User: A lone phenylalanine sits among the aliphatic and charged side chains of this binding site, which lies mostly on the strands of a nuclear transport factor 2 family protein from Nocardioides.

Target: MTSQLTHRPATLLPANDEEVAAAYAAAYAAADLDTLREVLAPDVVSRLLMPGDFRTLHGAEAFVDELAGAVAGVDASRPHSSSVQAIGDKFVVRARIELAVGGGRYQLEHLEVVTVRGGYVVALDGVCTGFRPVAVDGSRR

Starting 74-residue minibinder: SFFPPSPELAKEVREILERLLKTTTDPIAKEILKELIRNIDFFSSNHLKLLRKVVKEAKNPDDFFDLLFEKISQ

Here is the predicted structure of the unmutated complex.
């Protein structure tokens, strides 16, 4: 059949749907673009409610490019936490990312309903909080 | 980097979503509603108006999730 895309982590194929959703959640929180490319179906559809914008992204490359652009626009980012909750035949994924932008510190929170099929994420329907200020940034002067 | 939305509109929409949450039985819709309510103060007025419109158009509480994301797709 395939070389299994020898670049895919063996642990992702196809252990079970929850493991796929968990790999997605961890990769998103870490901005691990290579892992995202491997767990997202090539034709995944992403629908996102975010501050100031409504986004529909078609395809894994569009999703990865959007995340890469967001990370490039900040001075630093790091994963804070992620979680996965199975509900019915879908997974609710939460990811929290800490950000530094222009001397301020922010937290982004992302909640998505993730559909897994055939060992891949095929749909993402989510809500993003945008950059929320955190008290640790020293009062903002 | 941001201004709060209209406090009156945010309060109105939060109350509408809270009432919807009480009657919603779909667990996915519940999780989305909880997240929207928790973060109501960070949404733009356009988001708040969309949410209000979707709740009004939903014929029952369990239609909210599908309608919201259909509207986003448009």
């Amino acid at each position: 059949m395939t070389s299994q895309l020898t670049h895919r982590p063996a642990t992702l194929l196809p252990a079970n749907d929850e493991e796929v959703a968990a790999a997605y959640a961890a990769a998103y929180a870490a901005a691990d673009l290579d892992t995202l490319r491997e767990v997202l179906a090539p034709d995944v559809v992403s629908r996102l409610l975010m501050p100031g914008d409504f986004r529909t992204l078609h395809g894994a490359e569009a999703f990865v490019d959007e995340l890469a652009g967001a990370v490039a626009g900040v001075d630093a980012s790091r994963p804070h936490s992620s979680s996965v909750q199975a509900i019915g035949d879908k997974f609710v994924v939460r990811a929290r990312i800490e950000l530094a932008v222009g001397g301020g510190r922010y937290q982004l929170e992302h909640l998505e309903v993730v559909t897994v099929r055939g060992g891949y994420v095929v749909a993402l329907d989510g809500v993003c909080t945008g950059f929320r200020p955190v008290a640790v940034d020293g009062s903002r002067r | 980097s941001f201004f709060p939305p209209s406090p009156e509109l945010a309060k109105e929409v939060r109350e509408i979503l809270e009432r919807l949450l009480k009657t919603t039985t779909d667990p996915i819709a519940k999780e989305i509603l909880k997240e929207l309510i928790r973060n109501i103060d960070f949404f733009s007025s356009n988001h708040l108006k969309l949410l209000r419109k979707v709740v009004k158009e939903a014929k029952n509480p369990d239609d909210f999730f599908d309608l919201l994301f259909e509207k986003i797709s448009q």

How should I read each step?

Model: Every structure and every change in binding is computed, not measured. Each step mutates the binder and is compared with the parent sequence, the best design so far. Only mutations that improve on it carry forward.

User: Phe42, in the binder's second helix, rests against target Arg132. What is the net effect of Phe42Ser?

Model: A net loss in predicted binding. Serine only grazes target Pro51. An aromatic ring offers arginine a broad surface to lie against, which serine is probably too small to replace.

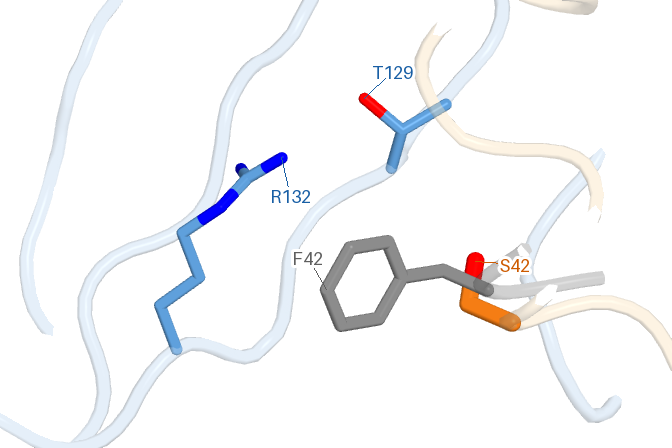
Phe42Ser near target Thr129 and Arg132, with the old side chain gray, the new one orange and target residues blue. Only one of the repeated predictions is pictured each time, with dashes for its possible hydrogen bonds; the description keeps to bonds found in a majority of the models.

User: Binder Asn39 touches target Thr129 and hydrogen-bonds to Arg132, while binder Ser73 brushes target Arg47 and Thr56. Does Asn39Asp+Ser73Gly bind better?

Model: No, it is predicted to bind worse. Asp39 loses both contacts and sits near the like charge of target Glu109, while the Gly73 backbone hydrogen-bonds to target Thr56. Binder Glu31 also loses its salt bridge to target Arg94. Repulsion may contribute, but this step cannot separate the two mutations.

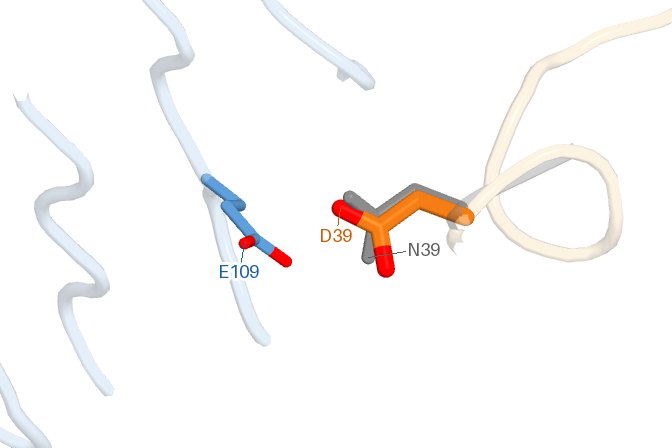
Asn39Asp beside target Glu109, with the old binder laid onto the new pose.

User: Glu35, in the binder's second helix, lies against target Leu111 and close to Glu109. I'm curious whether Glu35Phe holds the target more firmly.

Model: Yes, far more firmly in the prediction, and it joins the parent sequence. The ring spreads across target Glu109, His110, Leu111, Val127 and Thr129. The likely benefit is twofold: repulsion between two acids disappears, and a largely hydrophobic patch of sheet gains a nonpolar cover.

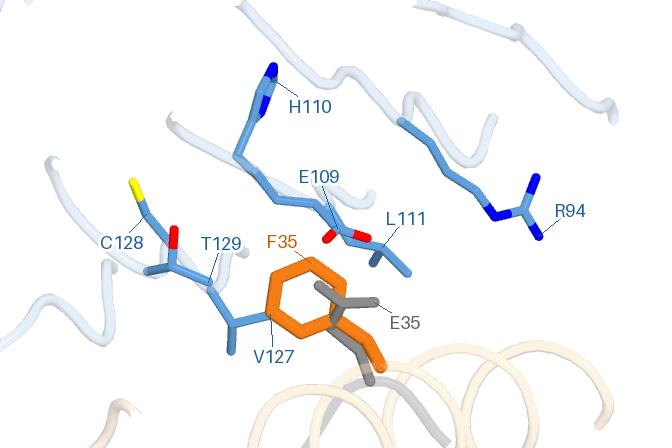
Glu35Phe among target Glu109, His110, Leu111, Val127 and Thr129.

User: Ile72, in the binder's fourth helix, meets target Arg47, Leu48, Leu49 and Phe54. What does Ile72Val do overall?

Model: No net effect is predicted, so isoleucine stays. Valine reaches the same residues, suggesting that a slightly smaller branched side chain covers this patch adequately.

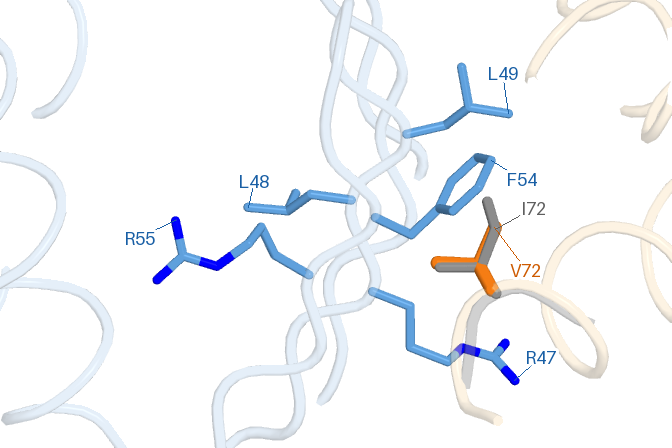
Ile72Val with target Arg47, Leu48, Leu49 and Phe54.

User: Binder Arg38 only skims target Glu109. Does Arg38His improve binding?

Model: No, predicted binding stays about the same. Histidine makes no lasting target contact, and binder Phe2 now touches target Pro133. With the arginine so lightly engaged, there is probably little to lose.

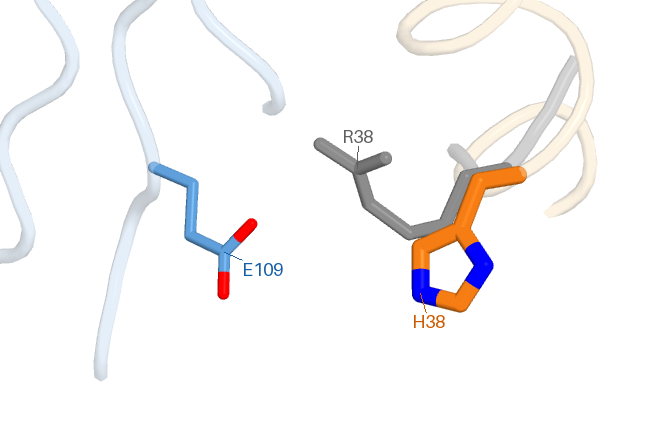
Arg38His with target Glu109.

User: Binder Phe35 covers the target patch around Leu111 and Val127. Is the target bound more firmly with Phe35Arg?

Model: No, far less firmly by prediction. The variant has no reliable modelled placement, so its contacts are unknown. Although arginine could in principle pair with target Glu109, both charged residues tried here trail phenylalanine by far, suggesting that the patch needs nonpolar cover more than an opposite charge.

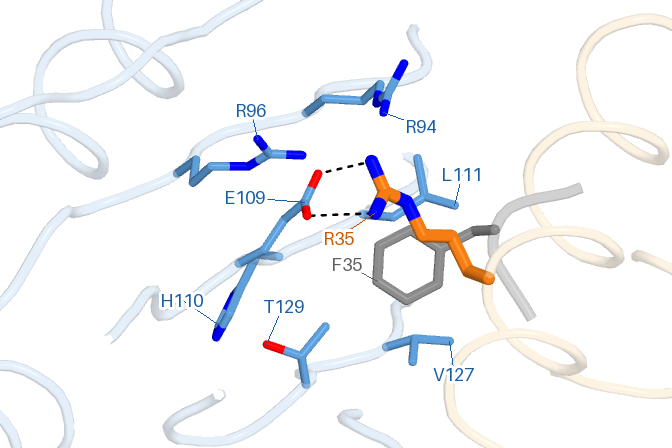
Phe35Arg with target Arg94, Glu109, Leu111 and Val127.

User: Glu70, in the binder's fourth helix, makes glancing contact with target Arg47. What is the net effect of Glu70Arg?

Model: Essentially none on computed binding. Arginine also just brushes target Arg47, so this position seems too peripheral for a charge reversal to matter.

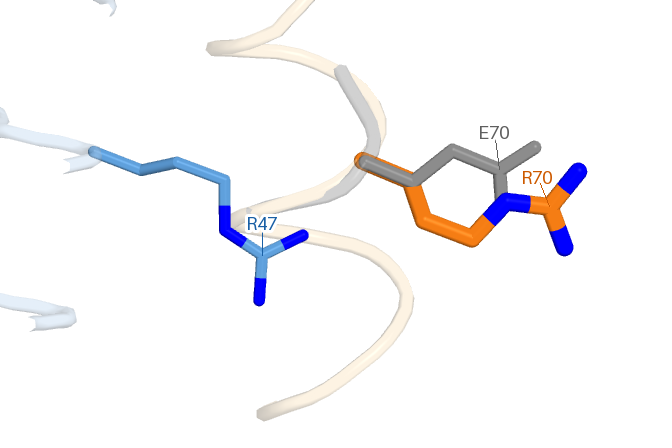
Glu70Arg near target Arg47.

User: In the current parent sequence, binder Asn39 rests on target Thr129. Does Asn39Asp alone bind better?

Model: No, predicted binding is about unchanged. Aspartate keeps that contact and forms a salt bridge with target Arg132, but also lies near target Glu109, so attraction and repulsion may cancel. The earlier loss with Asn39Asp+Ser73Gly could therefore reflect the glycine or the different parent sequence, which still has an acid at binder position 35.

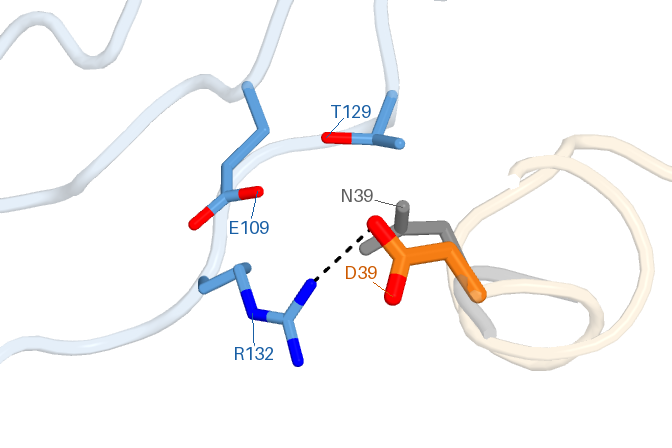
Asn39Asp among target Glu109, Thr129 and Arg132.

User: Asn46, in the binder's third helix, hardly reaches target Phe54. Would Asn46Lys give a firmer hold?

Model: Yes, a firmer one is predicted, and the mutation is kept. Lysine forms a salt bridge with target Asp53 and lies against Phe54. It probably suits both neighbors, offering a positive tip to the acid and a hydrocarbon stem to the ring.

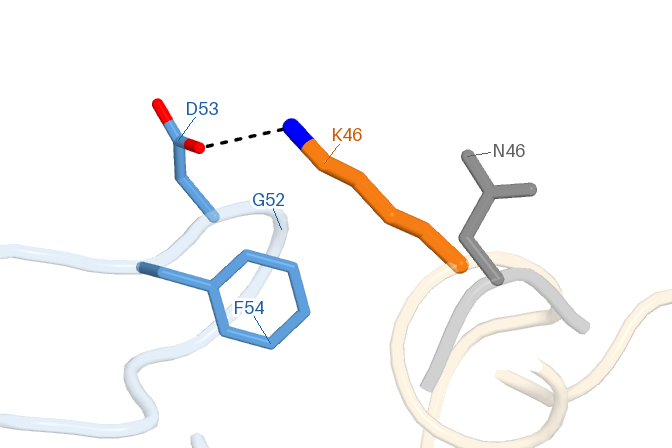
Asn46Lys beside target Gly52, Asp53 and Phe54.

User: Binder Phe2, in a loop, grazes target Thr129, Gly130 and Phe131, and binder Leu50 leans on target Phe54. What is the net result of Phe2Leu+Leu50Phe?

Model: A net gain in predicted binding, so both enter the parent sequence. Phe50 contacts target Leu49 as well as Phe54, while Leu2 just brushes target Gly52. Binder Phe65 also picks up target Lys90. Broader hydrophobic coverage from the third helix is a plausible cause, though neither mutation is tested alone.

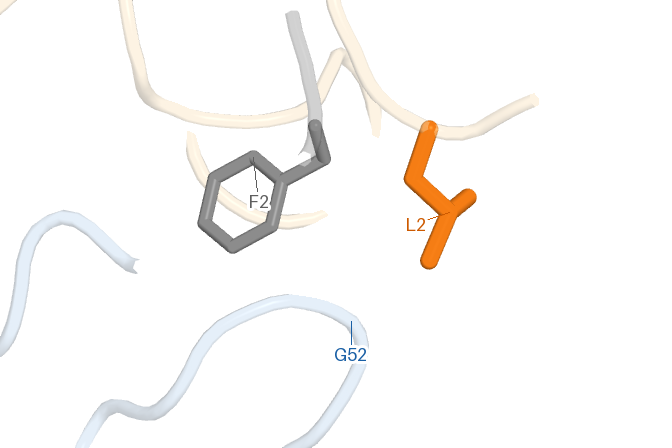
Phe2Leu near target Gly52, with the old binder laid onto the new pose.

User: Binder Glu31 forms a salt bridge with target Arg94, and binder Phe50 covers target Leu49 and Phe54. Does Glu31Tyr+Phe50Met bind better?

Model: No, it is predicted to bind far worse. Tyrosine hydrogen-bonds to target Gln85 and touches Ile87 and Val92, but the salt bridge is gone. Methionine retains only target Phe54, and binder Arg38 now lies near the like charges of target Arg94 and Arg132. Poorer charge pairing and thinner packing may both contribute.

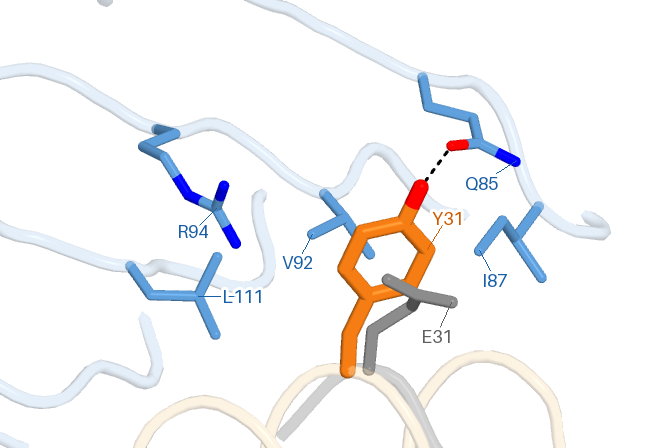
Glu31Tyr with target Gln85, Ile87, Val92 and Arg94.

User: Phe69, in the binder's fourth helix, lies over target Arg47, Asp125 and Gly126. I wonder whether Phe69Val holds on more firmly.

Model: No, less firmly, as modelled. Valine keeps target Arg47 and Asp125 but misses Gly126, and several contacts elsewhere drop away. Glycine leaves room on a strand's surface, which a ring can probably fill better than a short side chain.

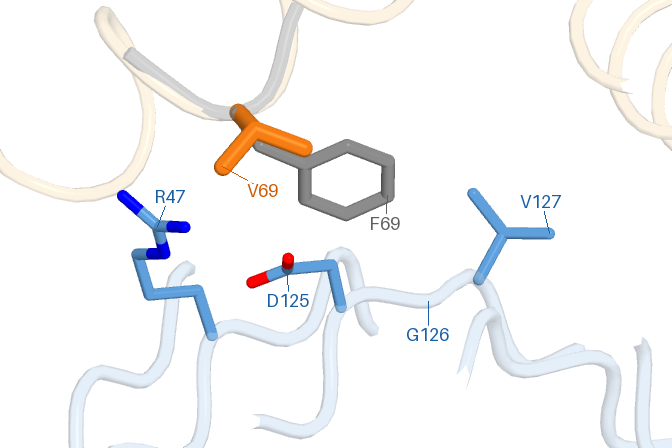
Phe69Val with target Arg47, Asp125, Gly126 and Val127.

User: Ile32, in the binder's second helix, sits against target Val113, and binder Glu70 skims target Arg47. What is the net effect of Ile32Thr+Glu70Gln?

Model: A net loss in expected binding. Threonine leaves target Val113 and only grazes Leu111, while glutamine remains at the fringe of target Arg47. Since binder position 70 tolerates arginine, lost hydrophobic contact at position 32 is the likelier explanation, although no variant isolates it.

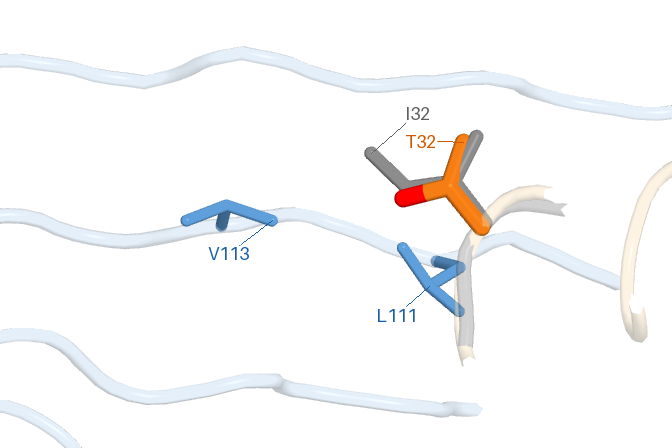
Ile32Thr near target Leu111 and Val113.

User: Binder Asn39 now touches target Thr129 and hydrogen-bonds to Arg132, and binder Phe69 still covers target Arg47, Asp125 and Gly126. Does Asn39His+Phe69Leu improve binding?

Model: No, predicted binding goes down. Histidine rests against target Glu109 and Thr129 without the hydrogen bond, and leucine falls short of target Gly126. A salt bridge from binder Arg38 to target Glu109 also disappears. Either mutation could be responsible.

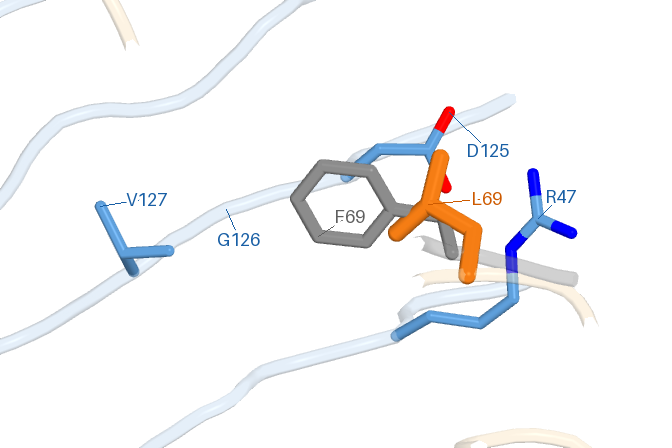
Phe69Leu with target Arg47, Asp125, Gly126 and Val127.

User: Starting from those same Asn39 and Phe69 contacts, does Asn39Asp+Phe69Lys leave the target more firmly bound?

Model: No, far less firmly in the prediction. Aspartate again pairs with target Arg132 while close to Glu109. Lysine touches target Asp125, misses Gly126 and brings a positive charge beside Arg47. Asn39Asp alone is about neutral in an earlier parent sequence, so suspicion falls mainly on replacing the ring with a repelling charge.

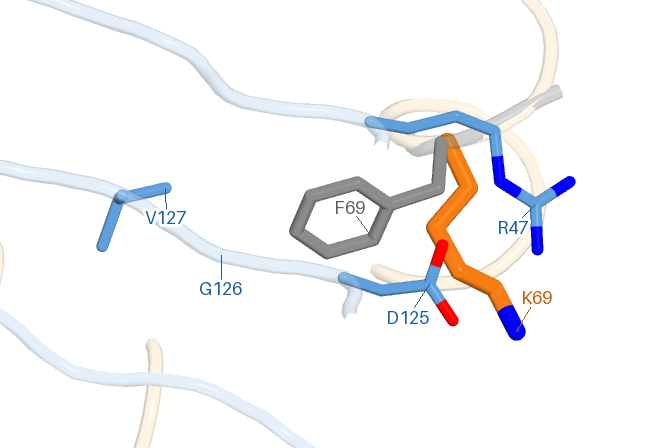
Phe69Lys with target Arg47, Asp125, Gly126 and Val127.

User: Ile28, in the binder's second helix, nestles against target Ile87, Lys90 and Val113. With binder Phe69 starting on its usual patch, what is the net effect of Ile28Leu+Phe69Leu?

Model: A large net loss in predicted binding. Leu28 keeps the same partners, Leu69 again misses target Gly126, and binder Phe65 loses target Lys90 and Asp125. Altered branching at position 28 might disturb nearby packing, but the contacts do not fully explain the size of the loss or divide it between the mutations.

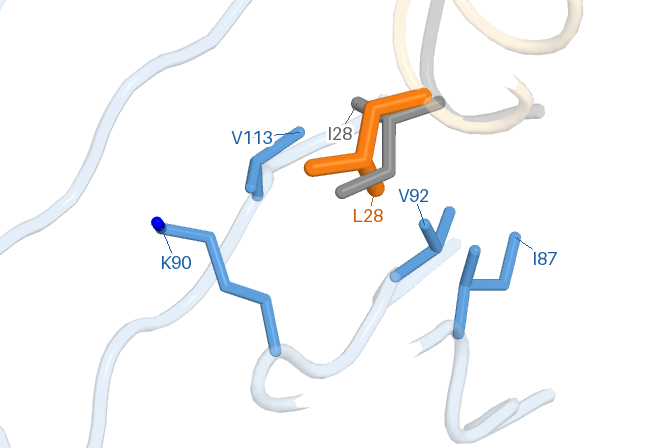
Ile28Leu among target Ile87, Lys90, Val92 and Val113.

User: Binder Phe42 still rests on target Arg132. Does Phe42Trp bind better?

Model: No, computed binding stays about level. Tryptophan keeps target Arg132, adds Pro133 and makes a backbone-to-backbone hydrogen bond with Gly130. Taken with the serine result, this suggests that a ring is useful here and phenylalanine is already large enough.

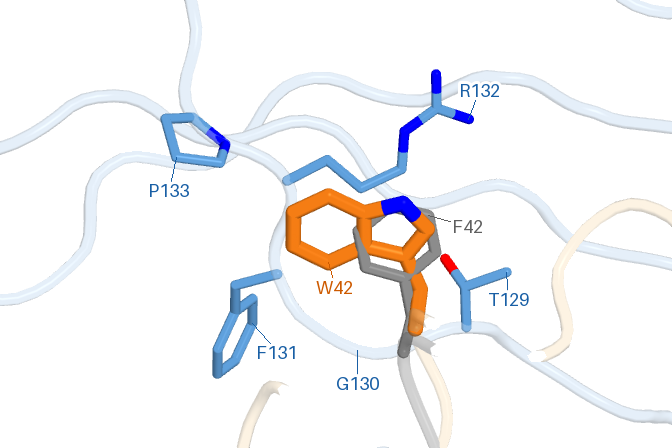
Phe42Trp beside target Gly130, Phe131, Arg132 and Pro133.

User: Binder Ile32 contacts target Val113. I'm curious whether Ile32Phe grips more firmly.

Model: No, it is predicted to grip far less firmly. The ring reaches target Leu111, Glu112, Val113, Gly126 and Val127, yet binder Phe50 loses target Leu49, and binder Phe65 loses target Lys90 and Asp125. The extra bulk probably shifts how the helices sit, gaining local contact at the expense of the wider fit.

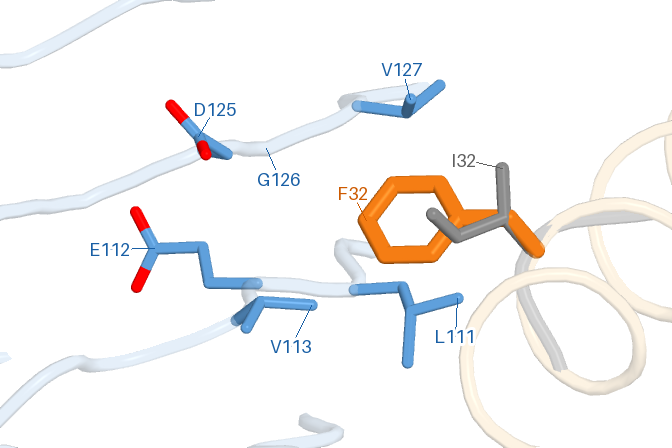
Ile32Phe among target Leu111, Glu112, Val113, Gly126 and Val127.

User: Which design comes out best, and what does this target want from a binder?

Model: The best carries Phe2Leu+Glu35Phe+Asn46Lys+Leu50Phe. It is predicted to bind far better than the start, with a confidently modelled interface.

Final design: SLFPPSPELAKEVREILERLLKTTTDPIAKEILKFLIRNIDFFSSKHLKFLRKVVKEAKNPDDFFDLLFEKISQ

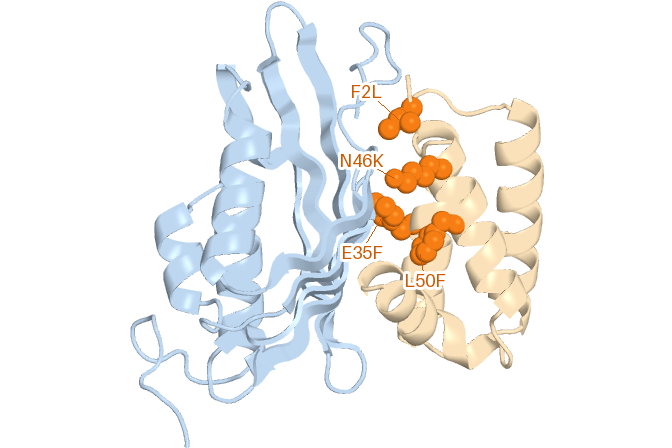
The whole final complex, with the target pale blue, the binder pale orange and the side chains that differ from the start as orange spheres.

The predictions favor hydrophobic side chains fitted to the target's strands, with complementary charges around them. The clearest preference is for phenylalanine at binder position 35, over target Leu111 and Val127. They also favor phenylalanine at binder position 69, reaching target Gly126, and an aromatic ring at 42, against target Arg132. Binder position 32 appears to need a medium-sized nonpolar residue such as isoleucine, while 72 accepts isoleucine or valine.

Around target Phe54, the predictions favor binder Lys46, paired with target Asp53, and probably binder Phe50. Binder Ile28 and the salt bridge from binder Glu31 to target Arg94 seem worth keeping, though that evidence, as for Phe50, comes from paired mutations. Binder Pro27, His47 and Phe65 also sit in the interface but are untested, and the single mutations at 38, 39 and 70 make little difference.

The predictions argue against a charge at binder position 35, a small side chain at 42, a shorter or positively charged one at 69, and a bulky ring or probably a polar residue at 32. Added contacts alone are a poor guide, especially when they displace packing elsewhere.